Target: bacterial acetyl-coenzyme A synthetase.

Target sequence: MPVEEIGEAAAVPVMDEIRGRAVEMYVSLRPGLAPSKEIEEKVTKAIETKIGKIARPKNVWIVADMPKTRSGKIMRRVIAGISNFADVGDTTTLSNPEIVEDIRHHVQSEKLARGEVPRELSPQETEEIKAFGHAE

Starting nanobody, numbered sequentially along the chain: QVQLQESGGGLVQPGGSLRLSCAASGFTFSDAVMSWVRQAPGEGREWVSSILPKDGRTFYAKSVKGRFTIARDNVKNTLYLLMDSLKSDDTAVYYCAKADRKSDTSVASWGQGTQVTVSS

Predicted starting complex, target first:
Amino acid sequence: MPVEEIGEAAAVPVMDEIRGRAVEMYVSLRPGLAPSKEIEEKVTKAIETKIGKIARPKNVWIVADMPKTRSGKIMRRVIAGISNFADVGDTTTLSNPEIVEDIRHHVQSEKLARGEVPRELSPQETEEIKAFGHAE
Amino acid sequence: QVQLQESGGGLVQPGGSLRLSCAASGFTFSDAVMSWVRQAPGEGREWVSSILPKDGRTFYAKSVKGRFTIARDNVKNTLYLLMDSLKSDDTAVYYCAKADRKSDTSVASWGQGTQVTVSS
């Protein structure tokens, strides 16, 4: 991502009735920076500029850290589960499992505040979220 | 048919407490995400709190965290909001809301509301 403030970024699917599937971006900041609406807008604008306005993420979430394996791979399955109010699976293999609940509270409380409520996922949608990131 | 009926509102002085109740029928209460929202005069509806059905996780707006407690009683099909340390900014009509999980649209069912007024 060509946004100076961003350390890491990950895109995950969220199941959306109108489009069937939307994208949410999770980003962490370079050390010493604070979250802000300006940074969120820079991320959205960078995606629109590079890919086009139809690729605009449904949400941009600034998080303190990404859930990672011991080798440093971002576990997109975990954050996809959070975005979809779905089971995140086993977190004991993460190097930083404590971050999962911090992200969940931040993201899910804000979604609820905006009126984005959990919907019941089909078995196919549930399996898609569970499998996300495994082929990478 | 989903029915939600709020009660327990009233006039209270700053620093006071109230307990709101919401009687629910016409759906499986224990499976539902239940929320409180409020609307002050001349303003849009503001989300206050939600409680999830499976693990019972609770979520609160920043403006009420630490002062309000959401709870559910799945035997009585009743949602509660315990409000402590009330402020004048809490004056609003409070609504009980149930998310519609049968459709992908964000349609919520609402009660008629109960008035909470905080004034000295």

All structures and effects described here were computed, and none was measured by experiment.

The first mutant swapped lysine 102 to glycine and serine 106 to glycine in the binder's CDR3 loop. Against the starting baseline, it lost on predicted affinity. Lys102 had made no lasting contact, and Ser106 had only grazed target Gly115. The mutant could not be placed reliably on the target, perhaps because the glycines loosened a poorly anchored loop.

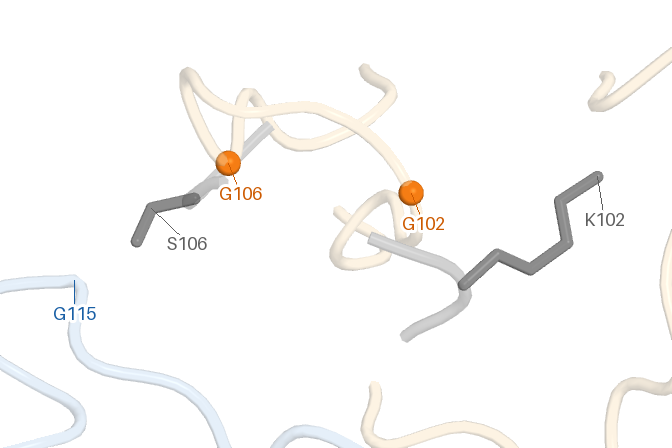
Lysine 102 to glycine and serine 106 to glycine on the earlier pose near target Gly115, with old side chains gray, new ones orange and target residues blue. In every panel, a dashed line is a polar contact in that particular model; a bond that most other predictions lack is treated as absent in the text.

Threonine 105 to histidine and valine 107 to tyrosine, both in CDR3, gave an estimated affinity far higher than the baseline's. Thr105 had brushed target Glu17, whereas His105 packed against target Glu116. Val107 had lacked a steady partner, but the longer, polar-tipped Tyr107 lay against target Gly115 and hydrogen-bonded to the backbone of target Leu112. Together these gains apparently outweighed a lost salt bridge between binder Arg57 and target Glu101. Both swaps entered the baseline.

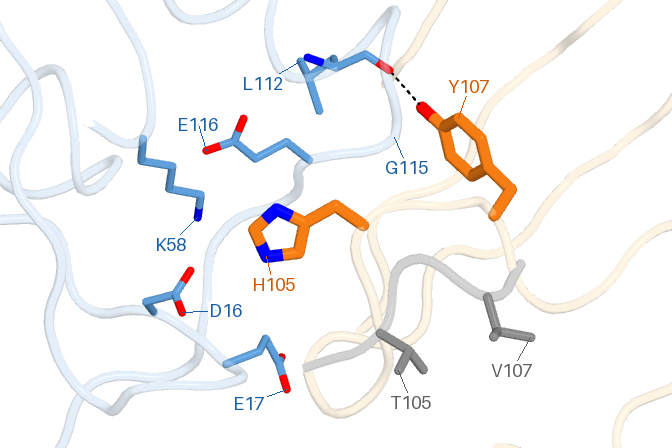
Threonine 105 to histidine and valine 107 to tyrosine in the new pose, near target Glu17, Leu112, Gly115 and Glu116.

Relative to this baseline, aspartate 100 to serine and arginine 101 to serine in CDR3 made a roughly equivalent binder in the prediction. Ser100 grazed target Val117, where Asp100 had held no contact. Arg101 had only skimmed target Glu17, Val117, Pro118 and Glu120, and Ser101 skimmed target Glu17 and Arg119, so little seemed at stake. The binder's Arg57 salt bridge returned, but the baseline stayed.

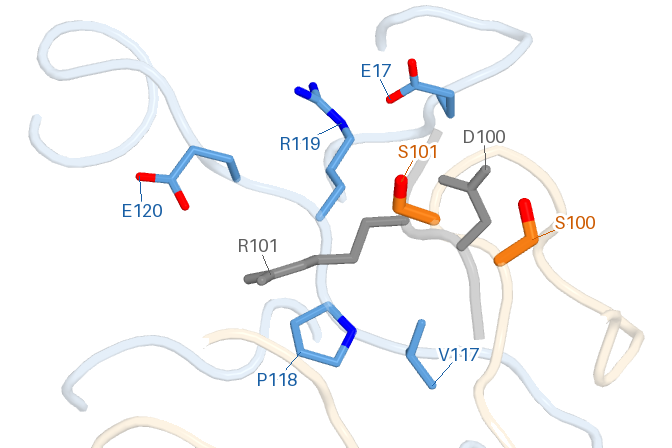
Aspartate 100 to serine and arginine 101 to serine, with target Glu17 and Val117 through Glu120.

Predicted binding was severely impaired by arginine 101 to methionine with tyrosine 107 to asparagine. No dependable pose emerged. Since the binder had just tolerated losing Arg101, the likelier cause was that the short asparagine could not match Tyr107's reach to target Leu112 and Gly115.

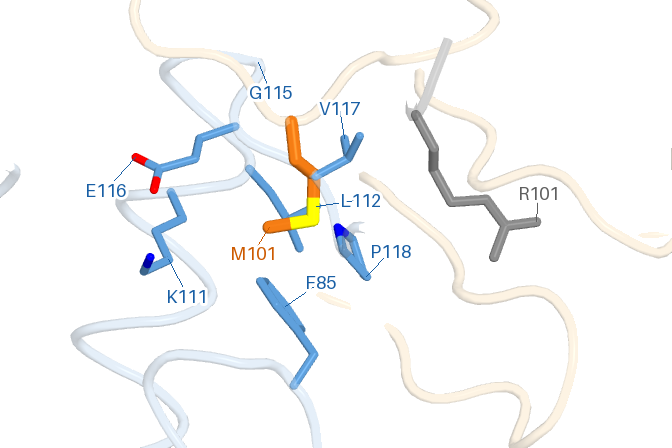
Arginine 101 to methionine on the earlier pose, with target Leu112 and Gly115 through Pro118.

Arginine 101 to leucine with serine 106 to tyrosine lost heavily to the baseline on computed affinity. Both original residues had touched the target only lightly, Ser106 at target Arg114 and Gly115, and the mutant had no credible pose. A bulky ring at 106 may have crowded that target loop, though the leucine could also have contributed.

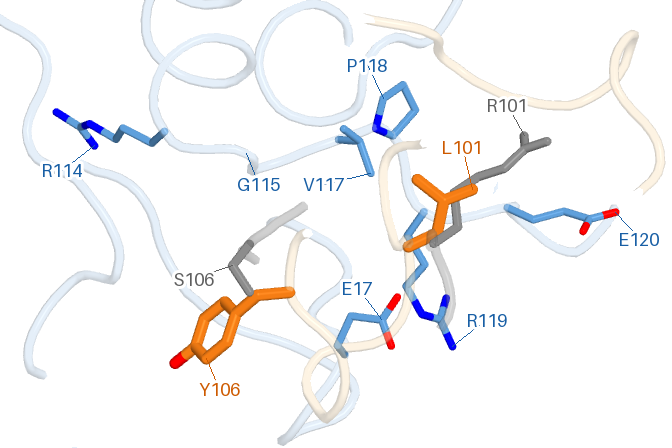
Arginine 101 to leucine and serine 106 to tyrosine on the earlier pose, near target Glu17, Arg114, Gly115 and Val117.

In CDR2, serine 50 to asparagine and phenylalanine 59 to leucine gave an estimated affinity far below the baseline's. Ser50 had rested against target Leu112, and Phe59 had covered Gln108, Ser109 and Leu112 on the same target helix. The mutant's placement was uncertain. Enlarging the small residue while removing the flat ring plausibly spoiled a close fit.

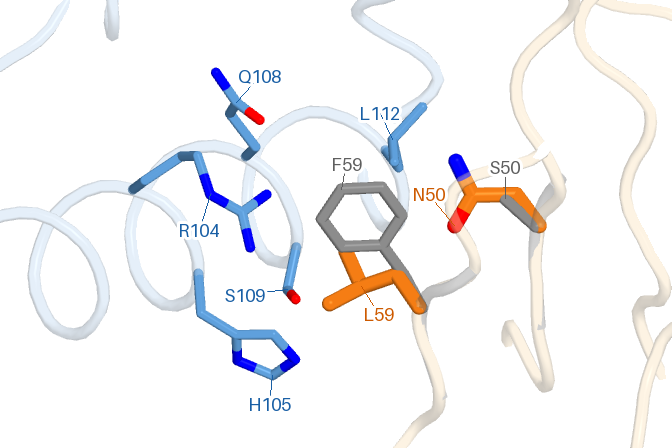
Serine 50 to asparagine and phenylalanine 59 to leucine on the earlier pose, beside target Gln108, Ser109 and Leu112.

Lysine 102 to arginine and histidine 105 to proline left the modelled binder about as good as the baseline. Lys102 had grazed target Glu17, while Arg102 found no steady partner. Pro105 traded the histidine's packing against target Glu116 for glancing contacts with target Arg114 through Glu116, suggesting that this packing was dispensable. Neither swap was kept.

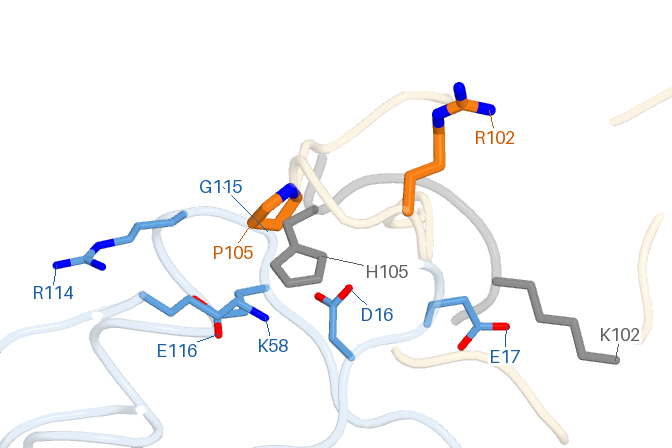
Lysine 102 to arginine and histidine 105 to proline, with target Glu17, Arg114, Gly115 and Glu116.

With serine 50 to histidine and histidine 105 to phenylalanine, expected binding was greatly impaired. The old residues had packed against target Leu112 and Glu116, respectively, and the mutant gave no trustworthy pose. A larger residue at 50 had again accompanied a steep loss, suggesting limited room there, although that swap was not isolated.

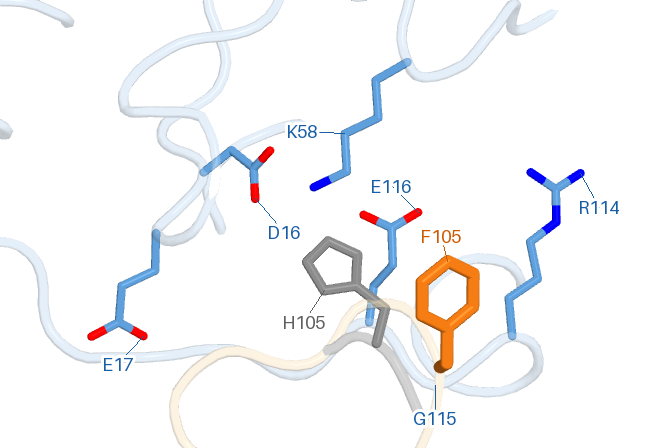
Histidine 105 to phenylalanine, with target Asp16, Glu17, Lys58 and Arg114 through Glu116.

The mutant carrying phenylalanine 59 to methionine and lysine 102 to arginine lost by a wide margin on predicted affinity. It could not be positioned with confidence. Arg102 had been tolerated earlier, so suspicion fell on Met59, whose flexible chain probably could not replace an aromatic face against target Gln108, Ser109 and Leu112.

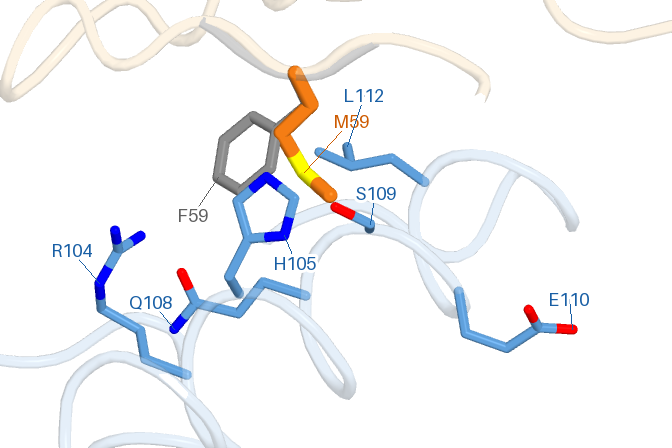
Phenylalanine 59 to methionine on the earlier pose, beside target His105, Gln108, Ser109 and Leu112.

For histidine 105 to tyrosine with serine 106 to leucine, affinity was estimated to be lower than the baseline's. Both new residues merely brushed target Arg114, giving up His105's packing against target Glu116 and Ser106's light touch on target Gly115. Binder Arg57 regained its salt bridge and binder Arg101 settled against target Val117, but this apparently did not offset a poorer fit of the bulkier pair.

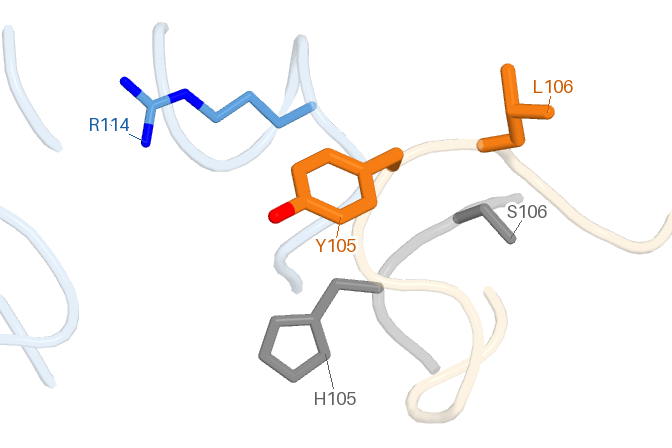
Histidine 105 to tyrosine and serine 106 to leucine in the new pose, beside target Arg114.

Serine 103 to threonine and serine 106 to glycine, both in CDR3, made a better predicted binder than the baseline. Neither residue at 103 engaged the target steadily. Gly106 formed a backbone-to-backbone hydrogen bond with target Arg114, which serine had only grazed, possibly because glycine let the main chain approach more closely. The binder's Arg57 bridge to target Glu101 returned, while its Val33 lost its packing against target Pro118. This mutant became the baseline.

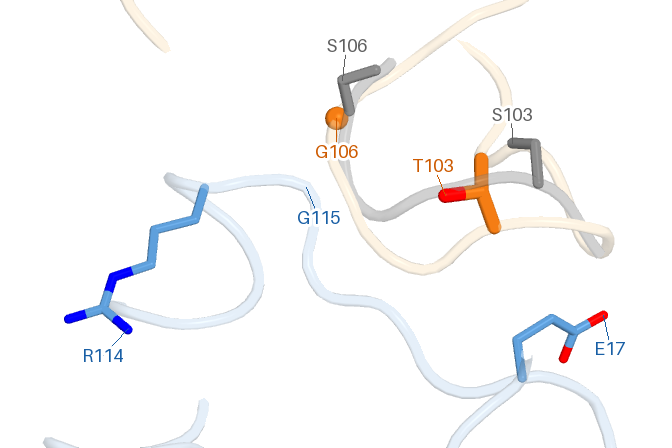
Serine 103 to threonine and serine 106 to glycine, with target Glu17, Arg114 and Gly115.

Computed binding improved with lysine 102 to glycine and histidine 105 to threonine. Where Lys102 had skimmed target Glu17, Gly102 hydrogen-bonded backbone to backbone with target Glu17 and Val117. Thr105 gave up the histidine's by now faint contacts with target Arg114 and Gly115. The binder also lost Gly106's hydrogen bond and Ala99's packing against target Val117. Both swaps were carried forward. The same glycine pair had fared worse in the first mutant, which lacked Thr103 and Tyr107, so flexibility may have paid only once the loop was anchored.

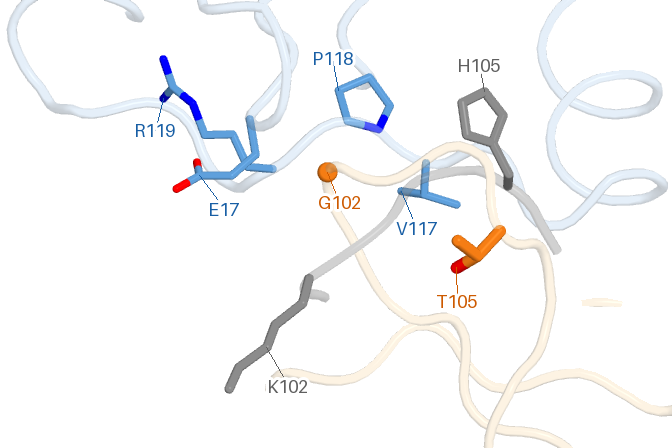
Lysine 102 to glycine and histidine 105 to threonine in the new pose, near target Glu17 and Val117 through Arg119.

Against the new baseline, arginine 101 to aspartate with glycine 102 to valine lost badly on modelled affinity. Arg101 had by then come to lie along target Val117, Arg119 and Glu120, hydrogen-bonding to the backbone of target Pro118. No reliable pose was found for the mutant. A short acid probably suited the nearby glutamates poorly, and branched valine may have obstructed the backbone pairing at 102.

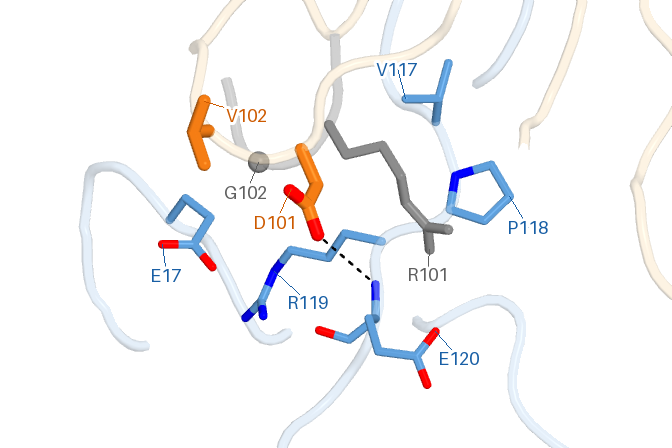
Arginine 101 to aspartate and glycine 102 to valine, with target Glu17 and Val117 through Glu120.

Aspartate 104 to tyrosine and glycine 106 to serine, both in CDR3, put the estimated affinity far below the baseline's. Asp104 had formed a salt bridge with target Lys58, despite sitting near the target's acidic Asp16 and Glu116. Tyr104 packed against target Asp16 and Lys58 but offered no charge. Ser106, like the glycine, grazed target Arg114. Binder Ala99 regained its packing, but binder Arg101 and Gly102 lost their hydrogen bonds to target Pro118 and Val117, respectively, suggesting that the loop had shifted.

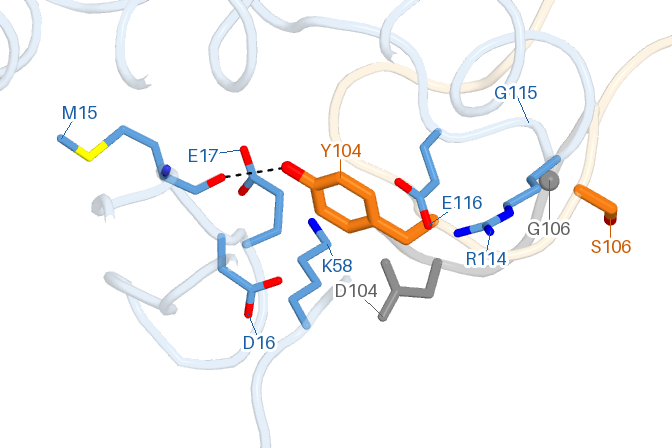
Aspartate 104 to tyrosine and glycine 106 to serine, with target Asp16, Lys58, Arg114 and Glu116.

Glycine 102 to arginine and aspartate 104 to asparagine made a poorer predicted binder than the baseline. Arg102 leaned on target Glu17 without glycine's backbone bonds, and neutral Asn104 only brushed target Lys58 and Glu116. Binder Arg101 also stopped packing against target Val117 and Arg119. Any relief of charge repulsion at 104 seemed too small to repay the lost salt bridge and backbone pairing.

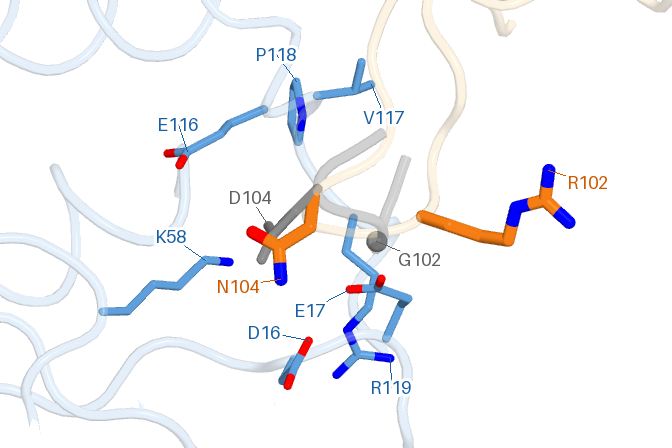
Glycine 102 to arginine and aspartate 104 to asparagine, with target Glu17, Lys58, Glu116 and Val117.

Expected binding was sharply impaired by lysine 54 to arginine in CDR2 with glycine 106 to histidine in CDR3. The local contacts did not explain this: Arg54 kept the lysine's salt bridge with target Glu120, and His106 grazed target Arg114 and Gly115 as glycine had. Elsewhere, binder Arg101 and Gly102 lost their hold on target Val117, and binder Asp104 its bridge to target Lys58, although binder Val33 and Ala99 gained packing. The histidine may have displaced CDR3, but neither swap was tested alone.

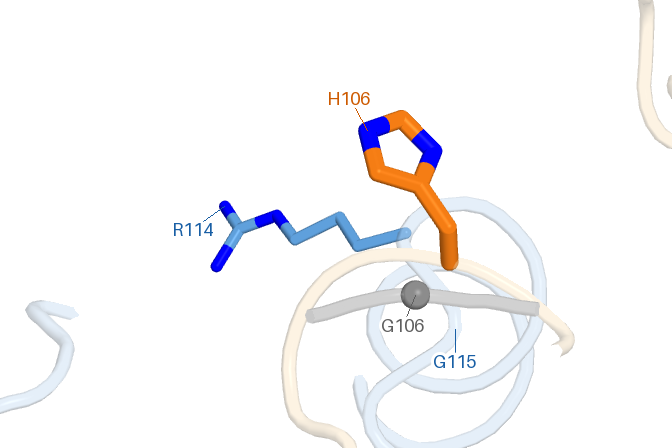
Glycine 106 to histidine, beside target Arg114 and Gly115.

The best design overall was the twelfth mutant, predicted to bind far better than the start and modelled with a confident interface. Its net swaps were lysine 102 to glycine, serine 103 to threonine, serine 106 to glycine and valine 107 to tyrosine.

Final sequence: QVQLQESGGGLVQPGGSLRLSCAASGFTFSDAVMSWVRQAPGEGREWVSSILPKDGRTFYAKSVKGRFTIARDNVKNTLYLLMDSLKSDDTAVYYCAKADRGTDTGYASWGQGTQVTVSS

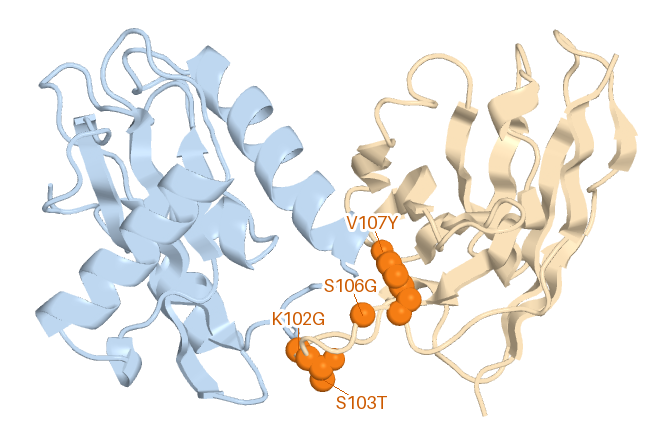
The whole final complex, with the target pale blue, the binder pale orange and side chains that differ from the start as orange spheres.

The predictions favored a binder that enclosed the target helix around Leu112, using a small Ser50 and an aromatic Phe59 alongside Trp47 and Leu52, the last two never varied. They also favored tyrosine at binder position 107, able both to pack and to hydrogen-bond to the target backbone. Around this core, complementary charges paired binder Lys54, Arg57 and Asp104 with target Glu120, Glu101 and Lys58, respectively.

With Tyr107 in place, the preferred CDR3 had glycine at 102 for backbone pairing, glycine at 106, and a long Arg101 lying along target Val117 through Glu120. Binder positions 103 and 105 needed no steady contact. The swaps to avoid, all judged from paired changes, were larger residues at 50 or 106, loss of the rings at 59 or 107 and, once the loop was seated, a side chain at 102 or loss of the original charges at 101 and 104.